# Side-chain replacements in a minibinder against YgaV

The surface covered by the binder is a patch of loop and helix on YgaV, a putative helix-turn-helix transcriptional regulator from Bacteroidota. It combines a short nonpolar stretch of loop with polar and basic side chains on the neighbouring helices. Everything said here about binding derives from computed structures, and neither the structures nor the outcomes have been measured.

Target sequence: MGITKTIGFDMETNEMAEILKALGHPARLAIVKHLIQTPSCICGDIVAVLPLAQSTISKHLSELKKVGLIQGNISGNNSCYCLNPETFNRIKLFLNTLTAFSITENKCC

Starting binder, 68 residues: SDEELDDILEVILEFDDDEELNDFAIDLFKEYKNIDELERFFREKLKEYGKNETFRRAYEILLEYKNR

Computed backbone of the complex, before any changes:
Amino acid sequence: MGITKTIGFDMETNEMAEILKALGHPARLAIVKHLIQTPSCICGDIVAVLPLAQSTISKHLSELKKVGLIQGNISGNNSCYCLNPETFNRIKLFLNTLTAFSITENKCC
Amino acid sequence: SDEELDDILEVILEFDDDEELNDFAIDLFKEYKNIDELERFFREKLKEYGKNETFRRAYEILLEYKNR
């Protein structure tokens, strides 16, 4: 018996890191905040509500979709996308593990 | 706007593939209203990003675009 592991982090850690990295950008957070306030998916062009170039908004949407934070069609005349609740549940569960940490008596160096 | 320009820079710096950067840059330069403002912004950033290969490639593409 023994642990036989290759060097590196497990898949869940790497996937969460990529999700958080995608979300940790002011423009991508602004898109997500807008989607949170919208009762349904966005169809059409978000450019009218953000002070950003269309080309960069398209790139930000691609990055959000790549990690599953949004779902739907982000390209073309018939774009229609919304938040992916499954991915946000994963973030919520991860954050809950962080806040379960007890710090009543912390003896650091 | 300053937010737009800062976002353009940050997006450019995220690219790790020259073909994807080139395609993005061409679309951006076609849409951008004041290309002279964008060039000025890139020149101002040379002090900070002049050694960054992706930044320099984007700046070269901009200059080539203006020259055509």

On the target, Pro51, Leu52 and Ala53 form the nonpolar stretch and lead into a helix bearing Gln54, Ser55, Thr56, Lys59 and His60. His25, in another loop, and Arg28, in a helix, complete the site. The binder meets this surface mainly with its first and second helices. Each variant is made from, and compared with, the best design at that point, called the working design.

## Glu4Met/Asn34Asp

Glu4, in the binder's first helix, rests against target Leu52 and Ala53 and hydrogen-bonds to the Ala53 backbone, while Asn34 lies in a loop with no steady target contact. With Glu4Met/Asn34Asp in place, the binder is predicted to outperform the starting design, and this variant becomes the working design.

Met4 keeps the packing without the hydrogen bond, and Asp34 makes no steady contact either. Methionine plausibly suits this nonpolar stretch better than a carboxylate, although neither replacement can be credited separately.

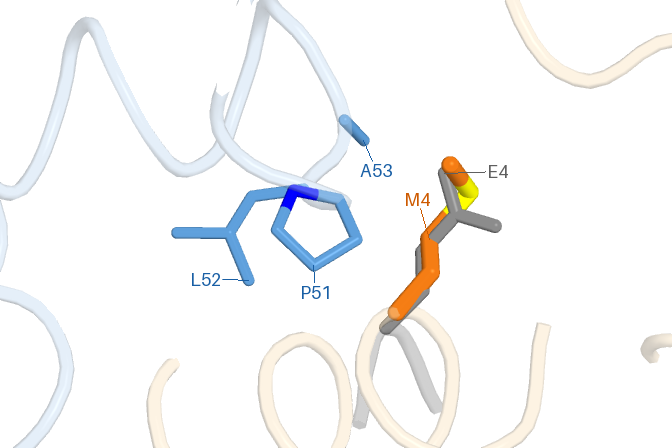
Glu4Met beside target Pro51, Leu52 and Ala53, with the old side chain in gray, the new one in orange and target residues in blue. In every panel, a dashed line is a polar contact in that particular model; only those that persist from model to model count as bonds in the text.

## Glu31His

Glu31, in the binder's second helix, lies against target Ala53 and Gln54 and hydrogen-bonds to the backbone of Gln54 and Ser55 and to the Ser55 side chain. With Glu31His, the modelled binder plausibly binds less well, and glutamate is retained.

His31 has no steady target contact. Binder Ile8 now touches Ala53 and binder Asp27 hydrogen-bonds to Ser55, but these gains apparently fall short. A carboxylate is well suited to the exposed backbone amides at the start of a helix, and histidine probably cannot cap them as well.

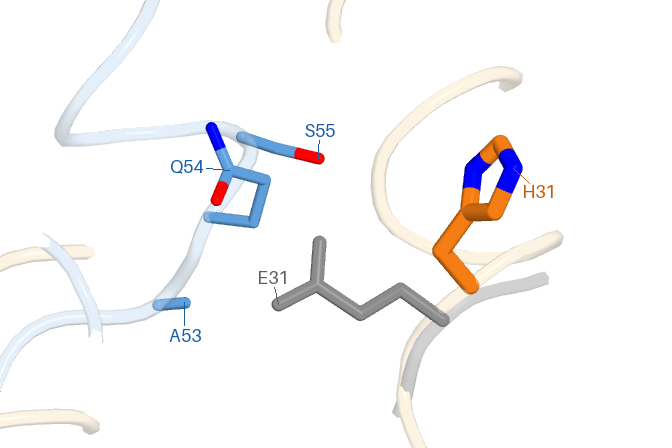
Glu31His with target Ala53, Gln54 and Ser55.

## Asp7Gln

Asp7, in the binder's first helix, packs against target Leu52 and His60 and hydrogen-bonds to Thr56 and His60. The Asp7Gln variant is predicted to lose a great deal of affinity and is set aside.

No reliable bound arrangement emerges, so its contacts cannot be read. Glutamine is longer and neutral, which suggests that this position depends on the short reach of aspartate, its charge, or both.

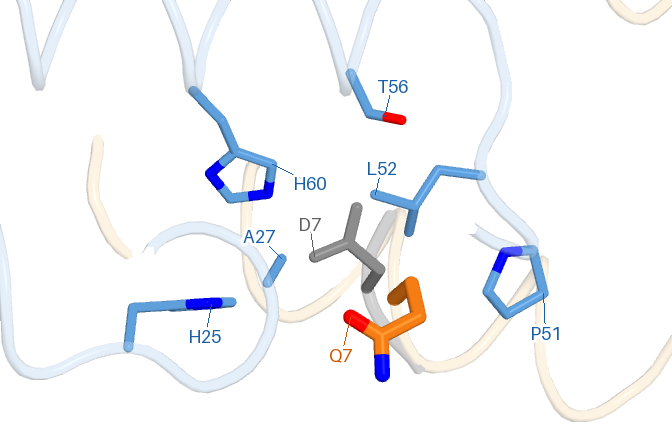
Asp7Gln among target residues including Leu52, Thr56 and His60.

## Glu31Arg

This variant returns to binder Glu31 and its hydrogen bonds with target Gln54 and Ser55. The computed binding of Glu31Arg is far weaker than that of the working design, which stays unchanged.

The binder can no longer be placed with confidence. Arginine likely brings hydrogen-bond donors and positive charge to backbone amides that need an acceptor.

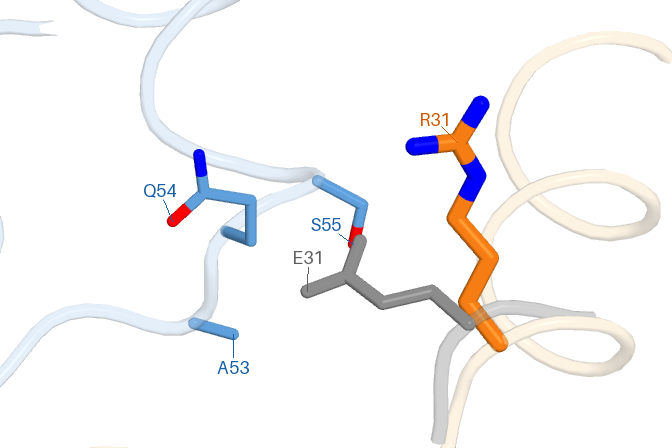
Glu31Arg with target Ala53, Gln54 and Ser55.

## Arg40Glu

Arg40, in the binder's third helix, makes no lasting contact with the target. Arg40Glu is predicted to make little difference to binding and is not carried forward.

Glu40 is equally uninvolved, so the charge reversal is probably too remote to matter.

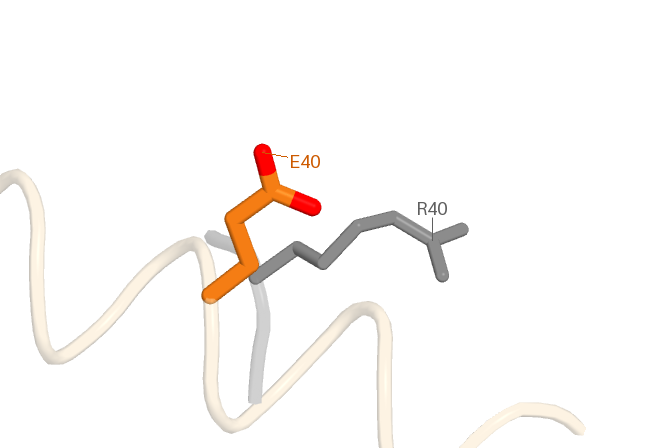
Arg40Glu, with no target residue close enough to be drawn.

## Val11Leu/Leu28Phe

Binder Val11, in the first helix, sits against target Thr56, Lys59 and His60, and binder Leu28, in the second, touches Ser55. With Val11Leu/Leu28Phe, predicted binding falls sharply, and the pair is discarded.

The model yields no dependable complex. Both replacements add bulk and may crowd the target helix, but this variant cannot apportion the loss between them.

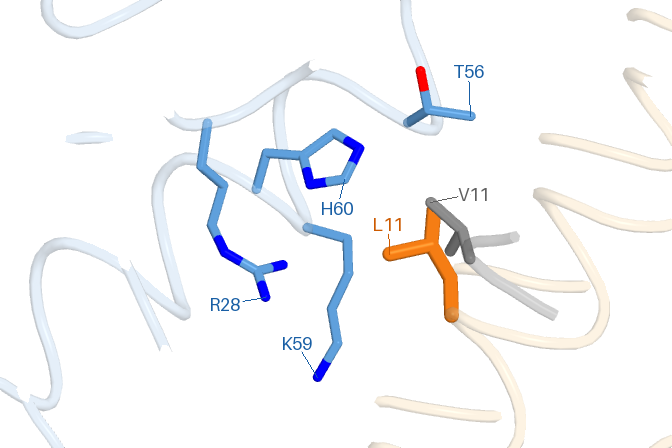
Val11Leu with target Arg28, Thr56, Lys59 and His60.

## Asp7Ile/Glu31Gln

Binder Asp7 hydrogen-bonds to target Thr56 and His60, and binder Glu31 to Gln54 and Ser55. With Asp7Ile/Glu31Gln in place, the binder is expected to underperform the working design by a wide margin, and both acids are kept.

Its position on the target is uncertain. Isoleucine cannot form side-chain hydrogen bonds, and glutamine keeps the shape of glutamate without the charge. Either change, or both, could be responsible.

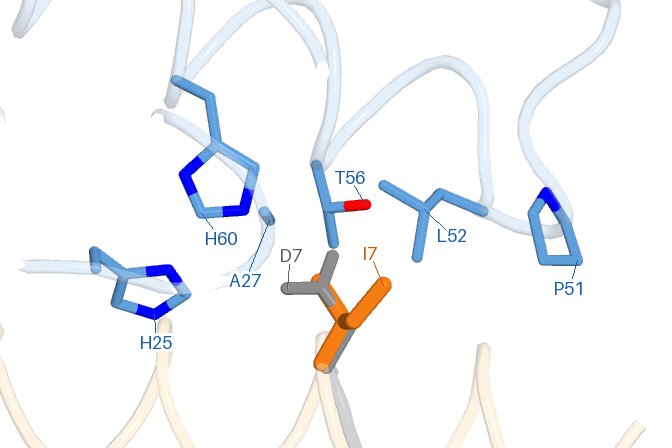
Asp7Ile, with the variant laid onto the earlier design's pose, near target Leu52, Thr56 and His60.

## Glu10Lys

Glu10, in the binder's first helix, hydrogen-bonds to target His25. With Glu10Lys, the modelled binder binds much less well, so the working design stands.

No convincing docked structure is obtained. A likely explanation is that positive charge is unwelcome near His25 and the target's Arg28.

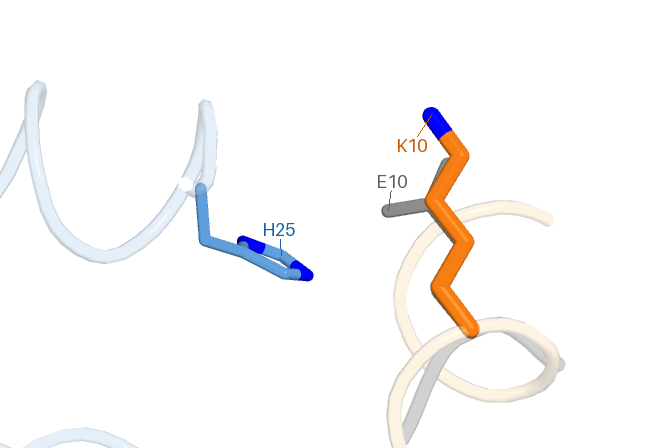
Glu10Lys, with the variant laid onto the earlier design's pose, beside target His25.

## Phe24Ile

Phe24, in the binder's second helix, lies against target Ser55 and Thr56. The Phe24Ile variant suffers a large loss of predicted affinity and is dropped.

The calculation does not settle on a complex. Isoleucine is still nonpolar, so the reach and flat face of the ring may be what counts, whether against the target or in holding the binder's helices together.

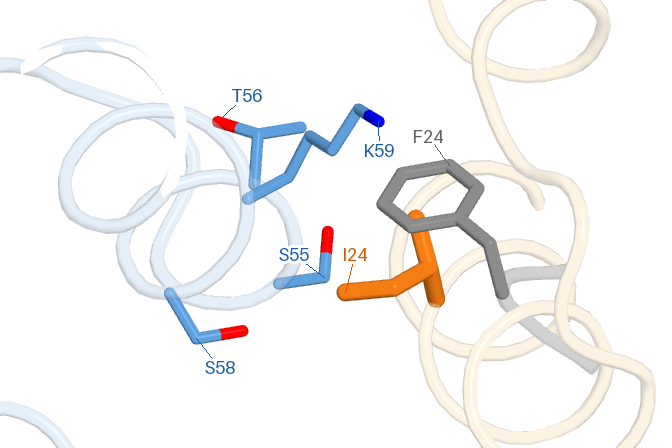
Phe24Ile with target Ser55, Thr56, Ser58 and Lys59.

## Glu14Tyr

Glu14, in the binder's first helix, forms a salt bridge with target Arg28. For Glu14Tyr, computed binding is far weaker than that of the working design, and glutamate stays.

There is no trustworthy bound model to inspect. Tyrosine can hydrogen-bond but is normally uncharged, so loss of the ion pair is the probable cause.

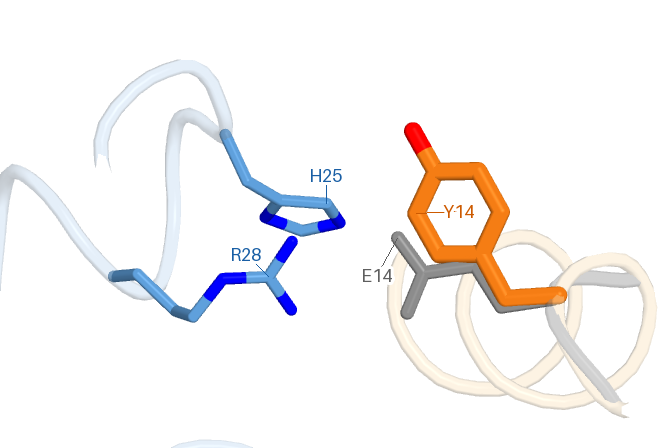
Glu14Tyr, with the variant laid onto the earlier design's pose, near target His25 and Arg28.

## Glu10Phe

Here an aromatic ring replaces binder Glu10, the hydrogen-bond partner of target His25. The prediction for Glu10Phe is roughly unchanged binding, and the replacement is not adopted.

Phe10 only grazes His25. The glutamate's hydrogen bond thus seems dispensable, which supports the inference that lysine is penalized for its positive charge.

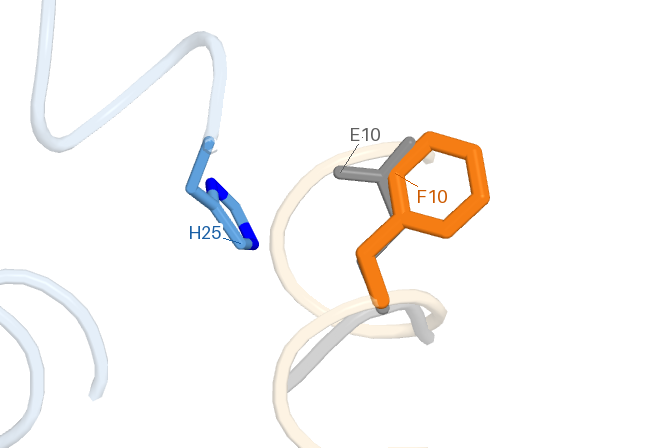
Glu10Phe beside target His25.

## Glu14Phe

The same ring now replaces binder Glu14, which pairs with target Arg28. Under Glu14Phe, predicted binding drops steeply, leaving the working design as it is.

The binding geometry is unresolved. As with tyrosine, any stacking of the ring on arginine appears a poor substitute for a salt bridge.

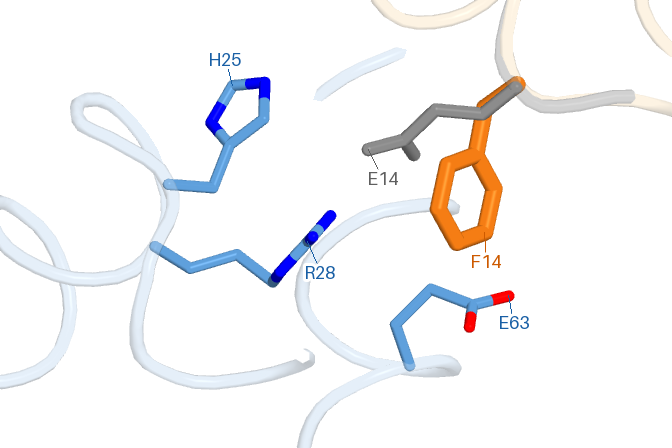
Glu14Phe, with the variant laid onto the earlier design's pose, near target His25, Arg28 and Glu63.

## Met4Leu

Met4, in the binder's first helix, covers target Leu52 and Ala53. With Met4Leu in place, the binder is predicted to underperform the working design, and methionine is retained.

Leu4 touches the same residues, so the local contacts do not explain the result. Elsewhere, binder Leu28 loses contact with Ser55, hinting that the branched side chain shifts the binder's seating.

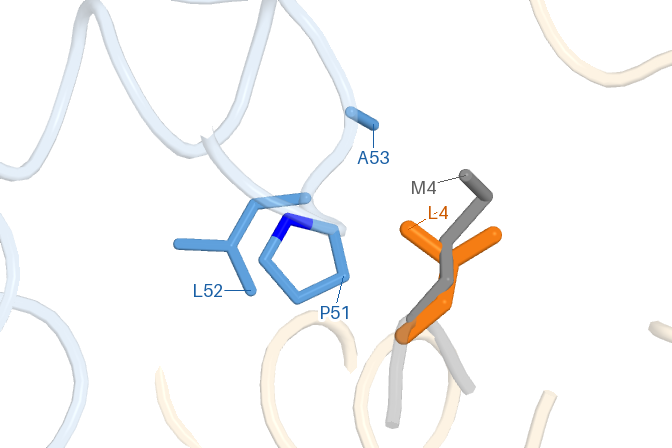
Met4Leu with target Pro51, Leu52 and Ala53.

## Leu28Phe

Binder Leu28, which touches target Ser55 from the second helix, is now replaced on its own. With Leu28Phe, the modelled binder binds far less well, and the variant is set aside.

It has no well-defined placement, perhaps because the ring is too large for the space beside Ser55. This replacement could alone account for the result of Val11Leu/Leu28Phe, leaving the effect of Val11Leu unknown.

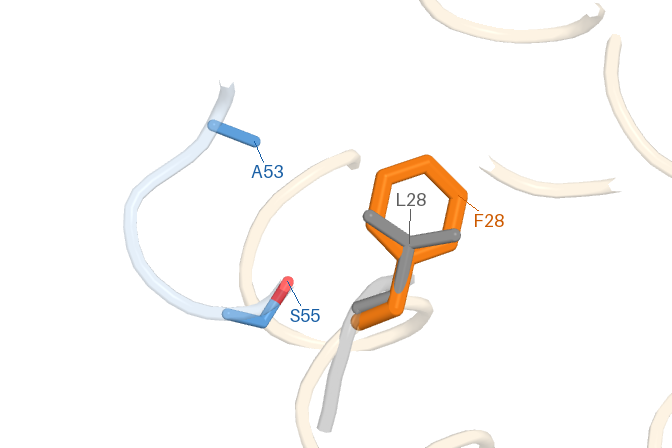
Leu28Phe with target Ala53 and Ser55.

## Glu3Leu

Glu3, early in the binder's first helix, rests on target Pro51 in the working design. The Glu3Leu variant gains predicted affinity and becomes the new working design.

Leu3 keeps the Pro51 contact and also reaches Leu52. Together with binder Met4, it probably shields this nonpolar loop from water better than a charged side chain can.

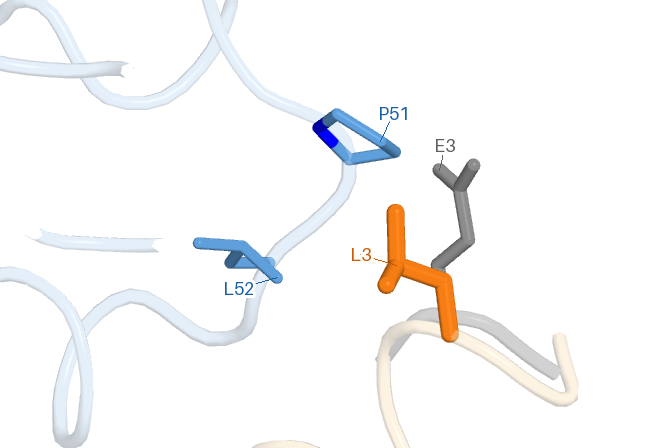
Glu3Leu with target Pro51 and Leu52.

## Ser1Thr/Glu14Asn

Ser1, at the binder's amino terminus, has no steady target contact, whereas binder Glu14 makes the salt bridge to target Arg28. The computed binding of Ser1Thr/Glu14Asn is far weaker than that of the working design, and neither replacement is kept.

No credible complex results. The effects are not separated, but the short, neutral Asn14 is the likelier cause, since both aromatic replacements there also removed the charge and fared similarly.

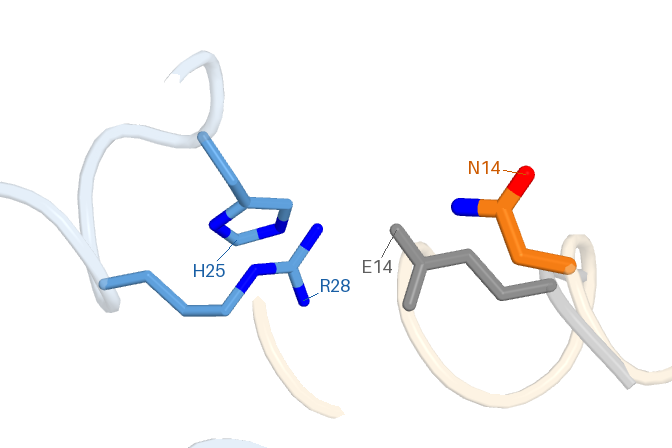
Glu14Asn, with the variant laid onto the earlier design's pose, near target His25 and Arg28.

## Glu10Asp

This replacement shortens binder Glu10, which hydrogen-bonds to target His25, while preserving its charge. Glu10Asp is predicted to improve binding and is carried forward.

Asp10 keeps the hydrogen bond and also packs against His25. The shorter, less flexible side chain may make a snug interaction where glutamate offered little more than phenylalanine.

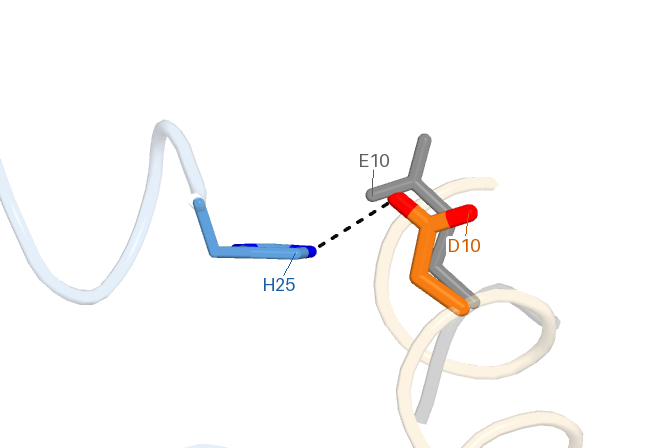
Glu10Asp beside target His25.

## The design with Glu3Leu/Glu4Met/Glu10Asp/Asn34Asp

The best design overall carries these four replacements. It is predicted to bind far better than the starting design, and its interface is modelled with confidence.

Final binder: SDLMLDDILDVILEFDDDEELNDFAIDLFKEYKDIDELERFFREKLKEYGKNETFRRAYEILLEYKNR

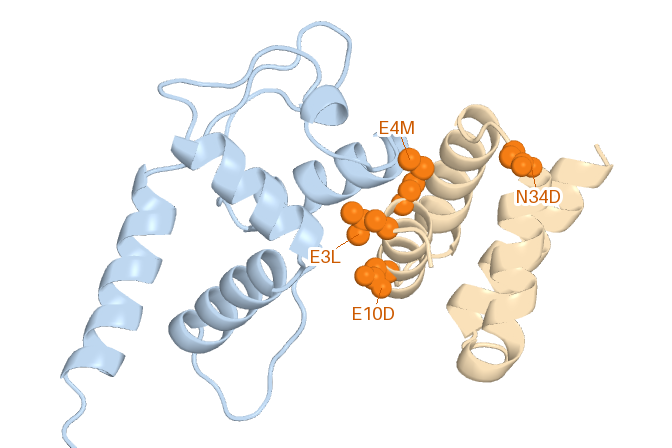
The whole final complex, with the target in pale blue, the binder in pale orange and side chains that differ from the start as orange spheres.

## What the predictions favor on this surface

The predictions favor nonpolar cover over the target's Pro51–Ala53 loop, with leucine at binder position 3 and methionine, in preference to leucine, at position 4. The polar parts of the site favor acidic side chains on the binder: Asp7 for target Thr56 and His60, Glu14 for Arg28, and Glu31 for Gln54 and Ser55. Binder position 10 is more tolerant, but aspartate suits target His25 best of the residues tried.

Against the target helix, the models favor keeping the ring of binder Phe24 and the moderate size of Leu28. Binder Ile8, Val11 and Phe15 also pack there, though none is tested alone. Positions 34 and 40 make no steady contact.

The changes to avoid, on these predictions, are positive charge at binder positions 10 and 31, removal of the carboxylate at 7, 14 or 31, a smaller branched side chain at 24, and aromatic bulk at 28.